Client: The target is a bacterial ferredoxin, and the site is a mostly helical surface where exposed leucines lie among polar and charged side chains. How does a nanobody cover the greasy part while satisfying its polar neighbours?

The target sequence is MNHQATHTASRSLQACIQMCQDCHTTCLQTLSYCLTQGGEHTEKGHLTTLQDCADICQTSADFMLRESHLHQHTCQACAEICLHCAEHCSKMNDETMQRCADVCRQCAESCREMASMHH

The starting nanobody is QVQLQESGGGSVQAGGSLTLSCAASGYIANVDYMGWFRQAPGKENEGVAAIDLKSGSPTYADSVKGRFTISRDNAKDTVYLRMNSLKPEDTAIYYCASFEYDRVRSEWDIYWGQGTQVTVSS

Consultant: The structures and binding effects here are a model's informed guesses, computed rather than measured. Numbering runs sequentially along each chain, not by an antibody scheme. Initially, the binder's Tyr33, Phe99 and Trp108 between them cover the target's Leu31, Leu35 and Leu47, while its Glu107 forms a salt bridge with target Lys44.

Client: Does the mutant with tyrosine 33 to alanine and serine 106 to aspartate bind more tightly than the start?

Consultant: No, predicted binding is far weaker, and no reliable complex emerges. Alanine removes the CDR1 ring that lies against target Leu31 and Leu35. In CDR3, Ser106 only grazes target Thr48 and Asp52, but an aspartate could repel Asp52. Either substitution may be responsible.

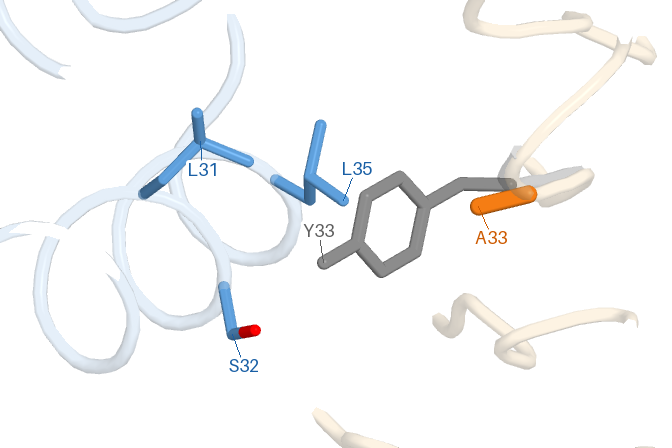
Tyrosine 33 to alanine, overlaid on the earlier pose, with the old side chain gray, the new one orange, and target Leu31, Ser32 and Leu35 blue. The close-ups each come from a single predicted structure, whose polar contacts are dashed; only those that persist from model to model count as bonds in the text.

Client: Suppose asparagine 30 goes to glycine and tryptophan 108 to tyrosine. What happens to binding?

Consultant: It is predicted to increase, and both substitutions carry forward. Tyr108 in CDR3 keeps tryptophan's contacts with target Leu31, Leu47, Thr48 and Gln51, trading a hydrogen bond to the Leu47 backbone for one to Gln51. Nearby, binder Tyr101 gains a hydrogen bond to target Asp52, and binder Arg103 a salt bridge with Asp55. The smaller ring may let the loop settle better, though Gly30 in CDR1 could contribute despite lacking a steady contact.

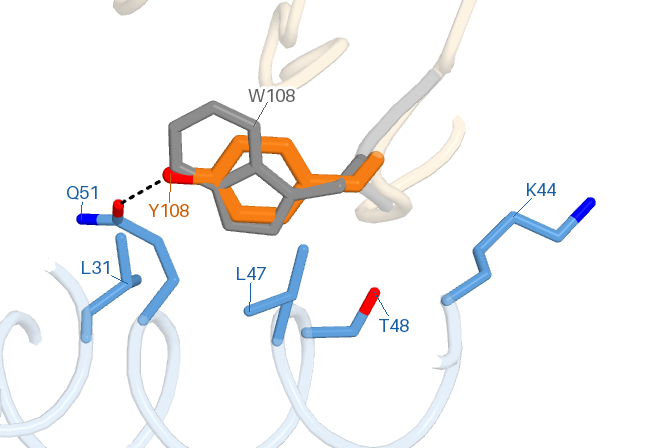
Tryptophan 108 to tyrosine, with target Leu31, Leu47, Thr48 and Gln51.

Client: How would you classify the effect of threonine 59 to leucine with tyrosine 101 to alanine?

Consultant: Greatly decreased predicted binding, relative to the best design so far. Thr59 in CDR2 rests on target Thr36, while Tyr101 touches target Thr48 and Gln51 and bonds to Asp52. Alanine has neither the reach nor the hydroxyl for that, but the mutant has no dependable placement, so the blame is uncertain.

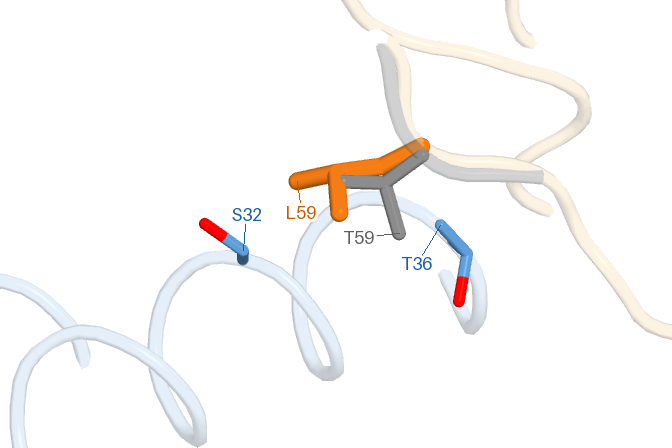
Threonine 59 to leucine, overlaid on the earlier pose beside target Ser32 and Thr36.

Client: Claim: tyrosine 33 to serine with arginine 103 to proline makes a better binder. Agree or disagree?

Consultant: Disagree; it is expected to bind far worse, with no convincing fit. Serine is too short and polar to cover target Leu31 and Leu35 as a ring does. Proline gives up the salt bridge with target Asp55 and may also distort CDR3.

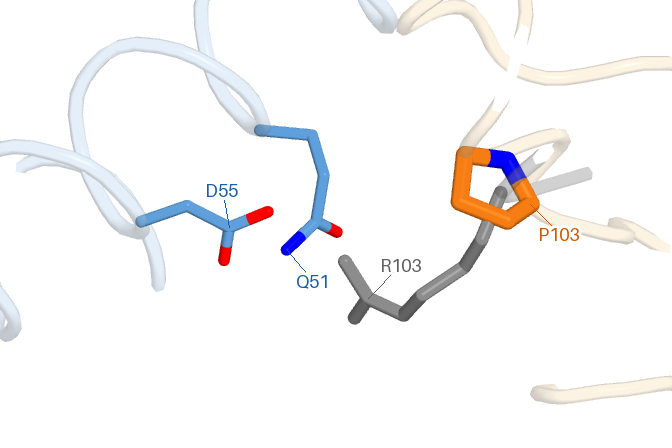
Arginine 103 to proline, overlaid on the earlier pose beside target Gln51 and Asp55.

Client: What would you anticipate from phenylalanine 99 to asparagine with tyrosine 108 to phenylalanine?

Consultant: A steep decline in modelled binding, leaving the arrangement unresolved. Phe99 in CDR3 covers target Leu35 and Leu47, which are poor partners for a polar amide. Phe108 keeps a ring but lacks the hydroxyl to bond with target Gln51. The two costs cannot be separated.

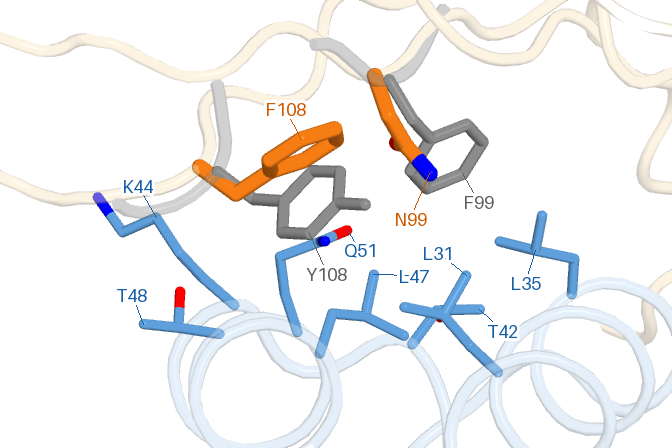
Tyrosine 108 to phenylalanine and phenylalanine 99 to asparagine, overlaid on the earlier pose with target Leu31, Leu35, Leu47 and Gln51.

Client: Take arginine 103 to leucine, glutamate 107 to valine, tyrosine 108 to aspartate and isoleucine 110 to aspartate. Is binding tighter?

Consultant: No, computed binding is much weaker, without a trustworthy structure. These CDR3 substitutions remove the charged partners of target Asp55 and Lys44, put a carboxylate where a ring covers leucines, and replace the isoleucine lying against Lys44. Any of those changes could hurt.

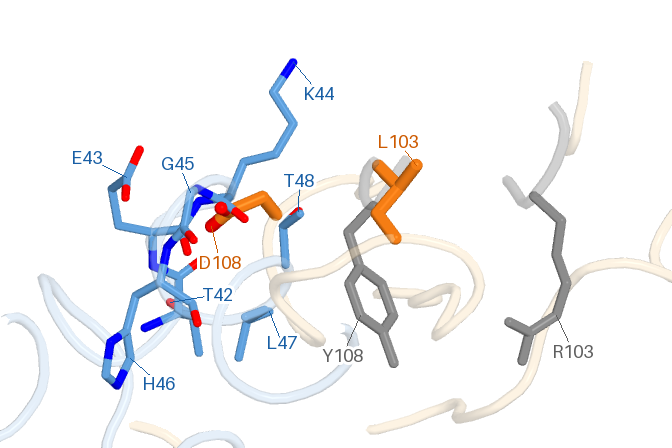
Tyrosine 108 to aspartate and arginine 103 to leucine, overlaid on the earlier pose with target Thr42 through Thr48.

Client: What happens with phenylalanine 99 to methionine and tyrosine 108 back to tryptophan?

Consultant: Predicted binding drops sharply, and the new contacts are unclear. Tryptophan fits against target Leu31 and Leu47 in the starting design, so I suspect methionine, whose flexible chain may cover target Leu35 and Leu47 less well than a flat ring. The reversal at 108 may add to the loss.

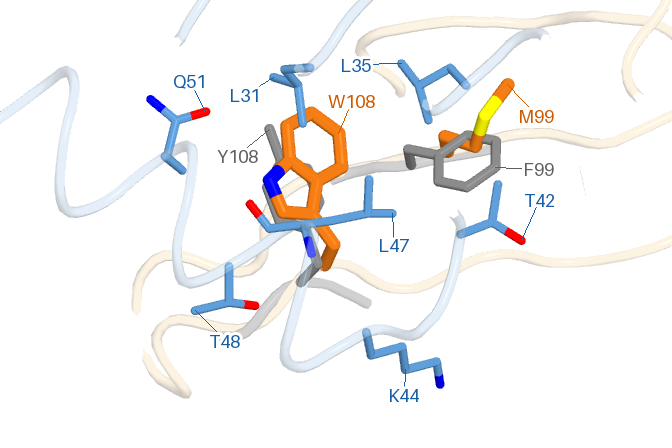
Tyrosine 108 to tryptophan and phenylalanine 99 to methionine, with target Leu31, Leu35, Leu47 and Gln51.

Client: Threonine 59 to glycine with isoleucine 110 to leucine: is binding increased, decreased or unchanged?

Consultant: Decreased, and heavily, in the prediction. Glycine removes the side chain touching target Thr36 and loosens the backbone, while leucine shifts the branching next to target Lys44. With no reliable pose for the mutant, these modest contacts don't explain so large a loss.

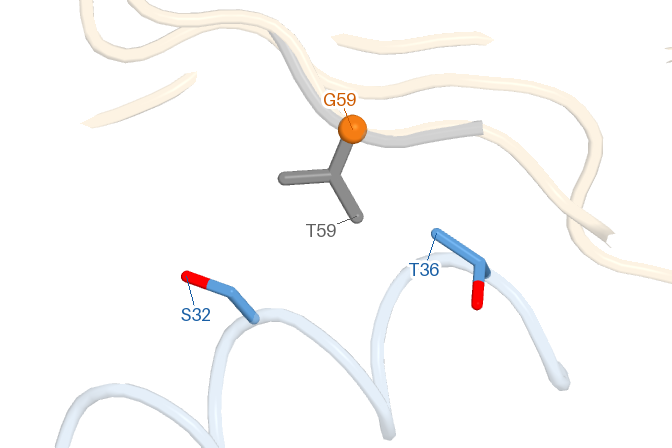
Threonine 59 to glycine, overlaid on the earlier pose beside target Ser32 and Thr36.

Client: Would you agree that threonine 59 to lysine with phenylalanine 99 to isoleucine beats the best design so far?

Consultant: I disagree; modelled binding is far worse, with no settled orientation. Lysine brings a long, charged chain to the small contact with target Thr36. Isoleucine stays hydrophobic, but may be too short to span target Leu35 and Leu47.

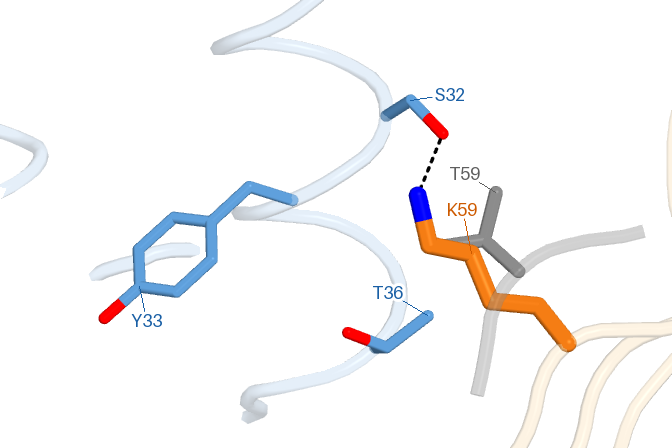
Threonine 59 to lysine, with the target's Ser32, Tyr33 and Thr36.

Client: What would you expect from tyrosine 33 to phenylalanine with methionine 34 to isoleucine?

Consultant: An improvement in predicted binding, so both CDR1 substitutions stay. Phe33 covers target Leu31 and Leu35 just as tyrosine does, suggesting that this greasy patch wants the ring and can spare the hydroxyl. Neither residue at 34 holds a target contact, although isoleucine might help by supporting the loop from within.

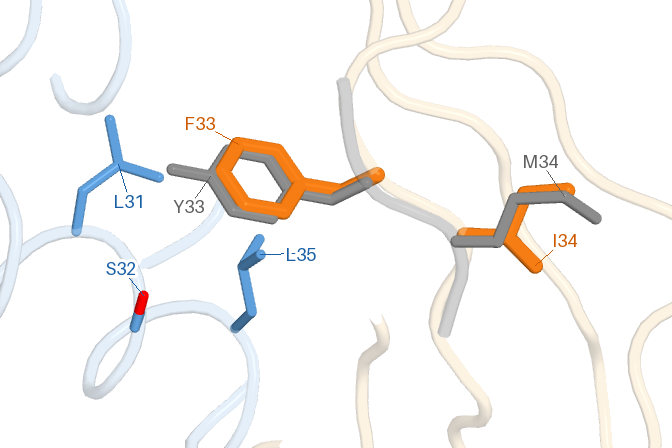
Tyrosine 33 to phenylalanine and methionine 34 to isoleucine, with target Leu31, Ser32 and Leu35.

Client: Does combining isoleucine 28 to threonine, alanine 29 to aspartate, leucine 53 to methionine and threonine 59 to leucine tighten binding?

Consultant: Yes, binding is predicted to be tighter, and all four carry forward. Positions 28 and 29 in CDR1 and 53 in CDR2 have no lasting target contact before or after. Position 59 shifts from target Thr36 to Ser32, and binder Tyr101 loses touch with Thr48, which doesn't explain the gain. Since Leu59 is tolerated here, Ala101 looks the likelier culprit in their earlier pairing.

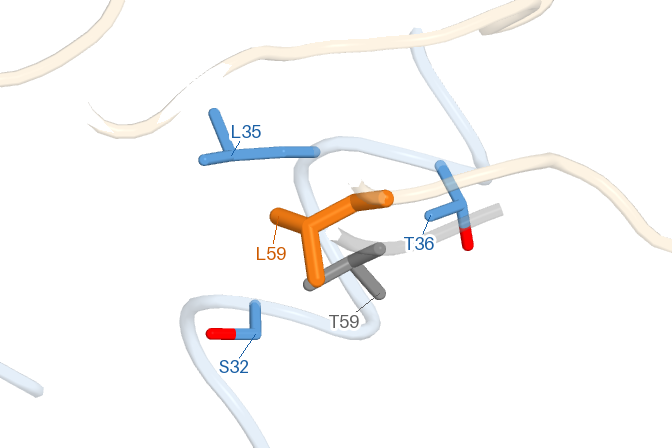
Threonine 59 to leucine, with target Ser32, Leu35 and Thr36.

Client: If arginine 103 goes to histidine and isoleucine 110 to tyrosine, what happens?

Consultant: Computed binding decreases greatly. Tyr110 extends isoleucine's contact with target Lys44 to Thr42 and Leu47, and hydrogen-bonds to the backbone of Thr42, Glu43 and Lys44. However, the shorter, mostly neutral His103 loses the salt bridge with target Asp55. Binder Ala50 also leaves target Leu35, and Phe99 leaves Thr42. The added contacts apparently don't compensate.

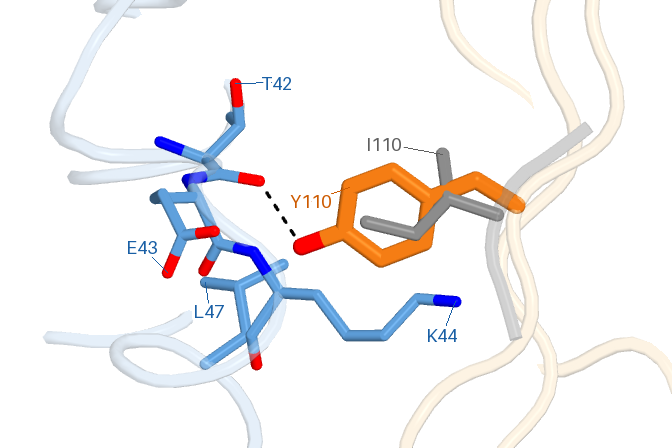
Isoleucine 110 to tyrosine, with target Thr42, Glu43, Lys44 and Leu47.

Client: Classify the effect of phenylalanine 99 to tyrosine with serine 106 to glycine.

Consultant: Strongly decreased predicted binding, which the contacts hardly explain. Tyr99 still meets target Leu35, Thr42 and Leu47, and Gly106 still skims Thr48 and Asp52. Binder Glu107 gains contact with target Thr48, while binder Ala50 loses Leu35. Burying a hydroxyl or making CDR3 more flexible could each be costly.

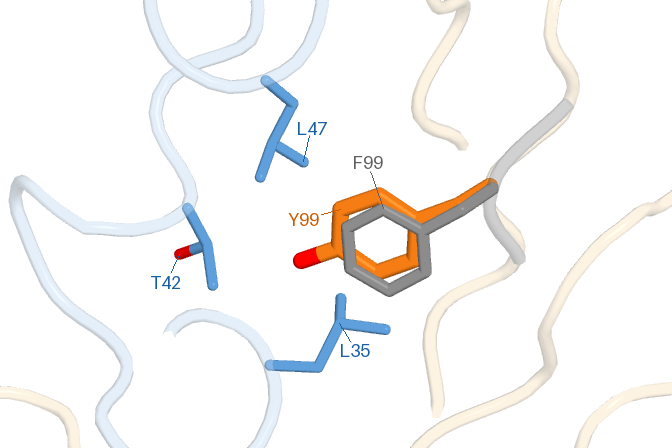
Phenylalanine 99 to tyrosine, with target Leu35, Thr42 and Leu47.

Client: Claim: leucine 59 to lysine with tyrosine 108 to glutamate binds better. Agree or disagree?

Consultant: Disagree; expected binding is much worse, with no credible docking. Glutamate replaces the ring covering target Leu31 and Leu47 with a charge that prefers water, and lysine puts another charge where leucine meets target Ser32. Both plausibly resist burial.

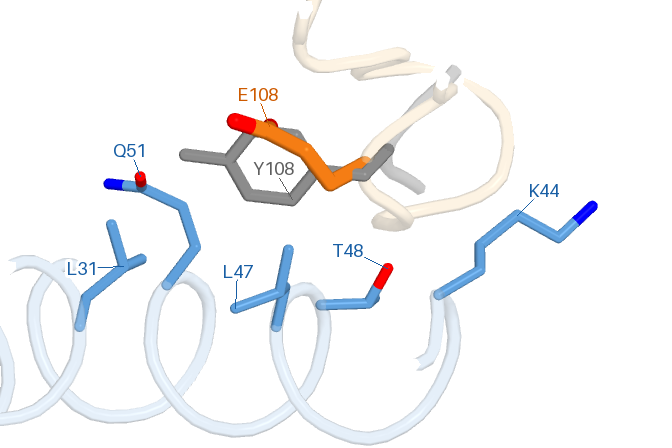
Tyrosine 108 to glutamate, overlaid on the earlier pose with target Leu31, Leu47, Thr48 and Gln51.

Client: What do you anticipate for leucine 59 to methionine with phenylalanine 99 to isoleucine?

Consultant: A large decline in predicted binding. Met59 keeps target Ser32 and adds Leu35, but Ile99 retains only Leu35, losing Thr42 and Leu47. The binder's links from Ala50 to Leu35, Tyr101 to Asp52 and Arg103 to Asp55 also disappear. The ring at 99 may therefore help position the rest of CDR3.

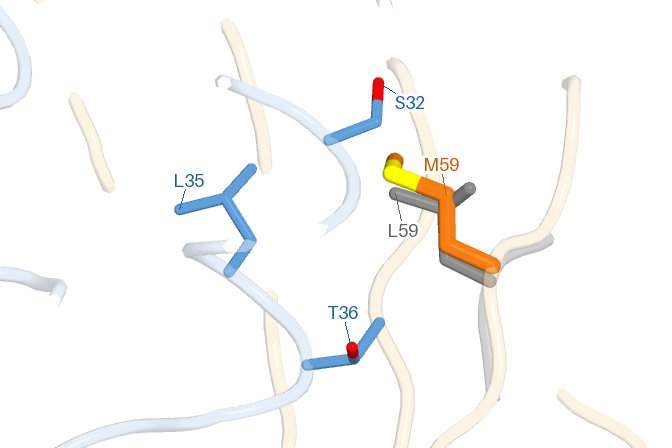
Leucine 59 to methionine, with target Ser32, Leu35 and Thr36.

Client: Which design comes out best overall?

Consultant: The one carrying Thr28, Asp29, Gly30, Phe33, Ile34, Met53, Leu59 and Tyr108. It is predicted to bind far better than the start, with a confidently modelled interface.

Its sequence is QVQLQESGGGSVQAGGSLTLSCAASGYTDGVDFIGWFRQAPGKENEGVAAIDMKSGSPLYADSVKGRFTISRDNAKDTVYLRMNSLKPEDTAIYYCASFEYDRVRSEYDIYWGQGTQVTVSS

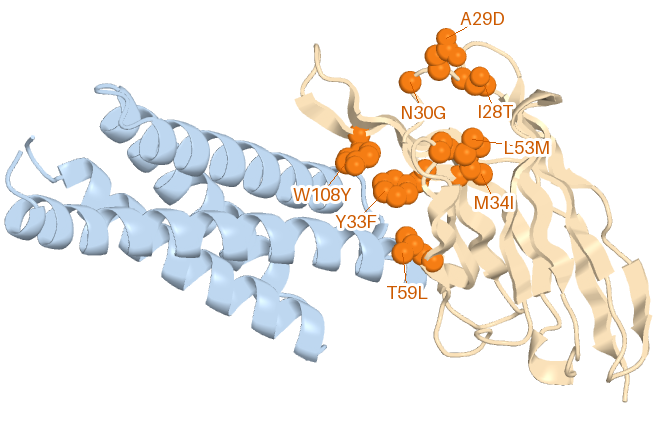
The whole final complex, with the target pale blue, the binder pale orange, and side chains that differ from the start as orange spheres.

Client: So what does this target want from a binder?

Consultant: The predictions favor aromatic rings over its three leucines: phenylalanine at binder positions 33 and 99, and tyrosine at 108, which also bonds to target Gln51. Around that core they favor matched polar partners, with binder Tyr101, Arg103 and Glu107 facing target Asp52, Asp55 and Lys44 respectively. Binder Leu59 and Ile110 add aliphatic contacts at the edges.

They disfavor mutants that swap the core rings for small, charged or aliphatic side chains, add a hydroxyl at 99, put glycine or lysine at 59, or give up the salt bridge to Asp55. Every mutant combines substitutions, so each single preference is an inference, but the pattern favors keeping the leucines covered and the surrounding charges paired.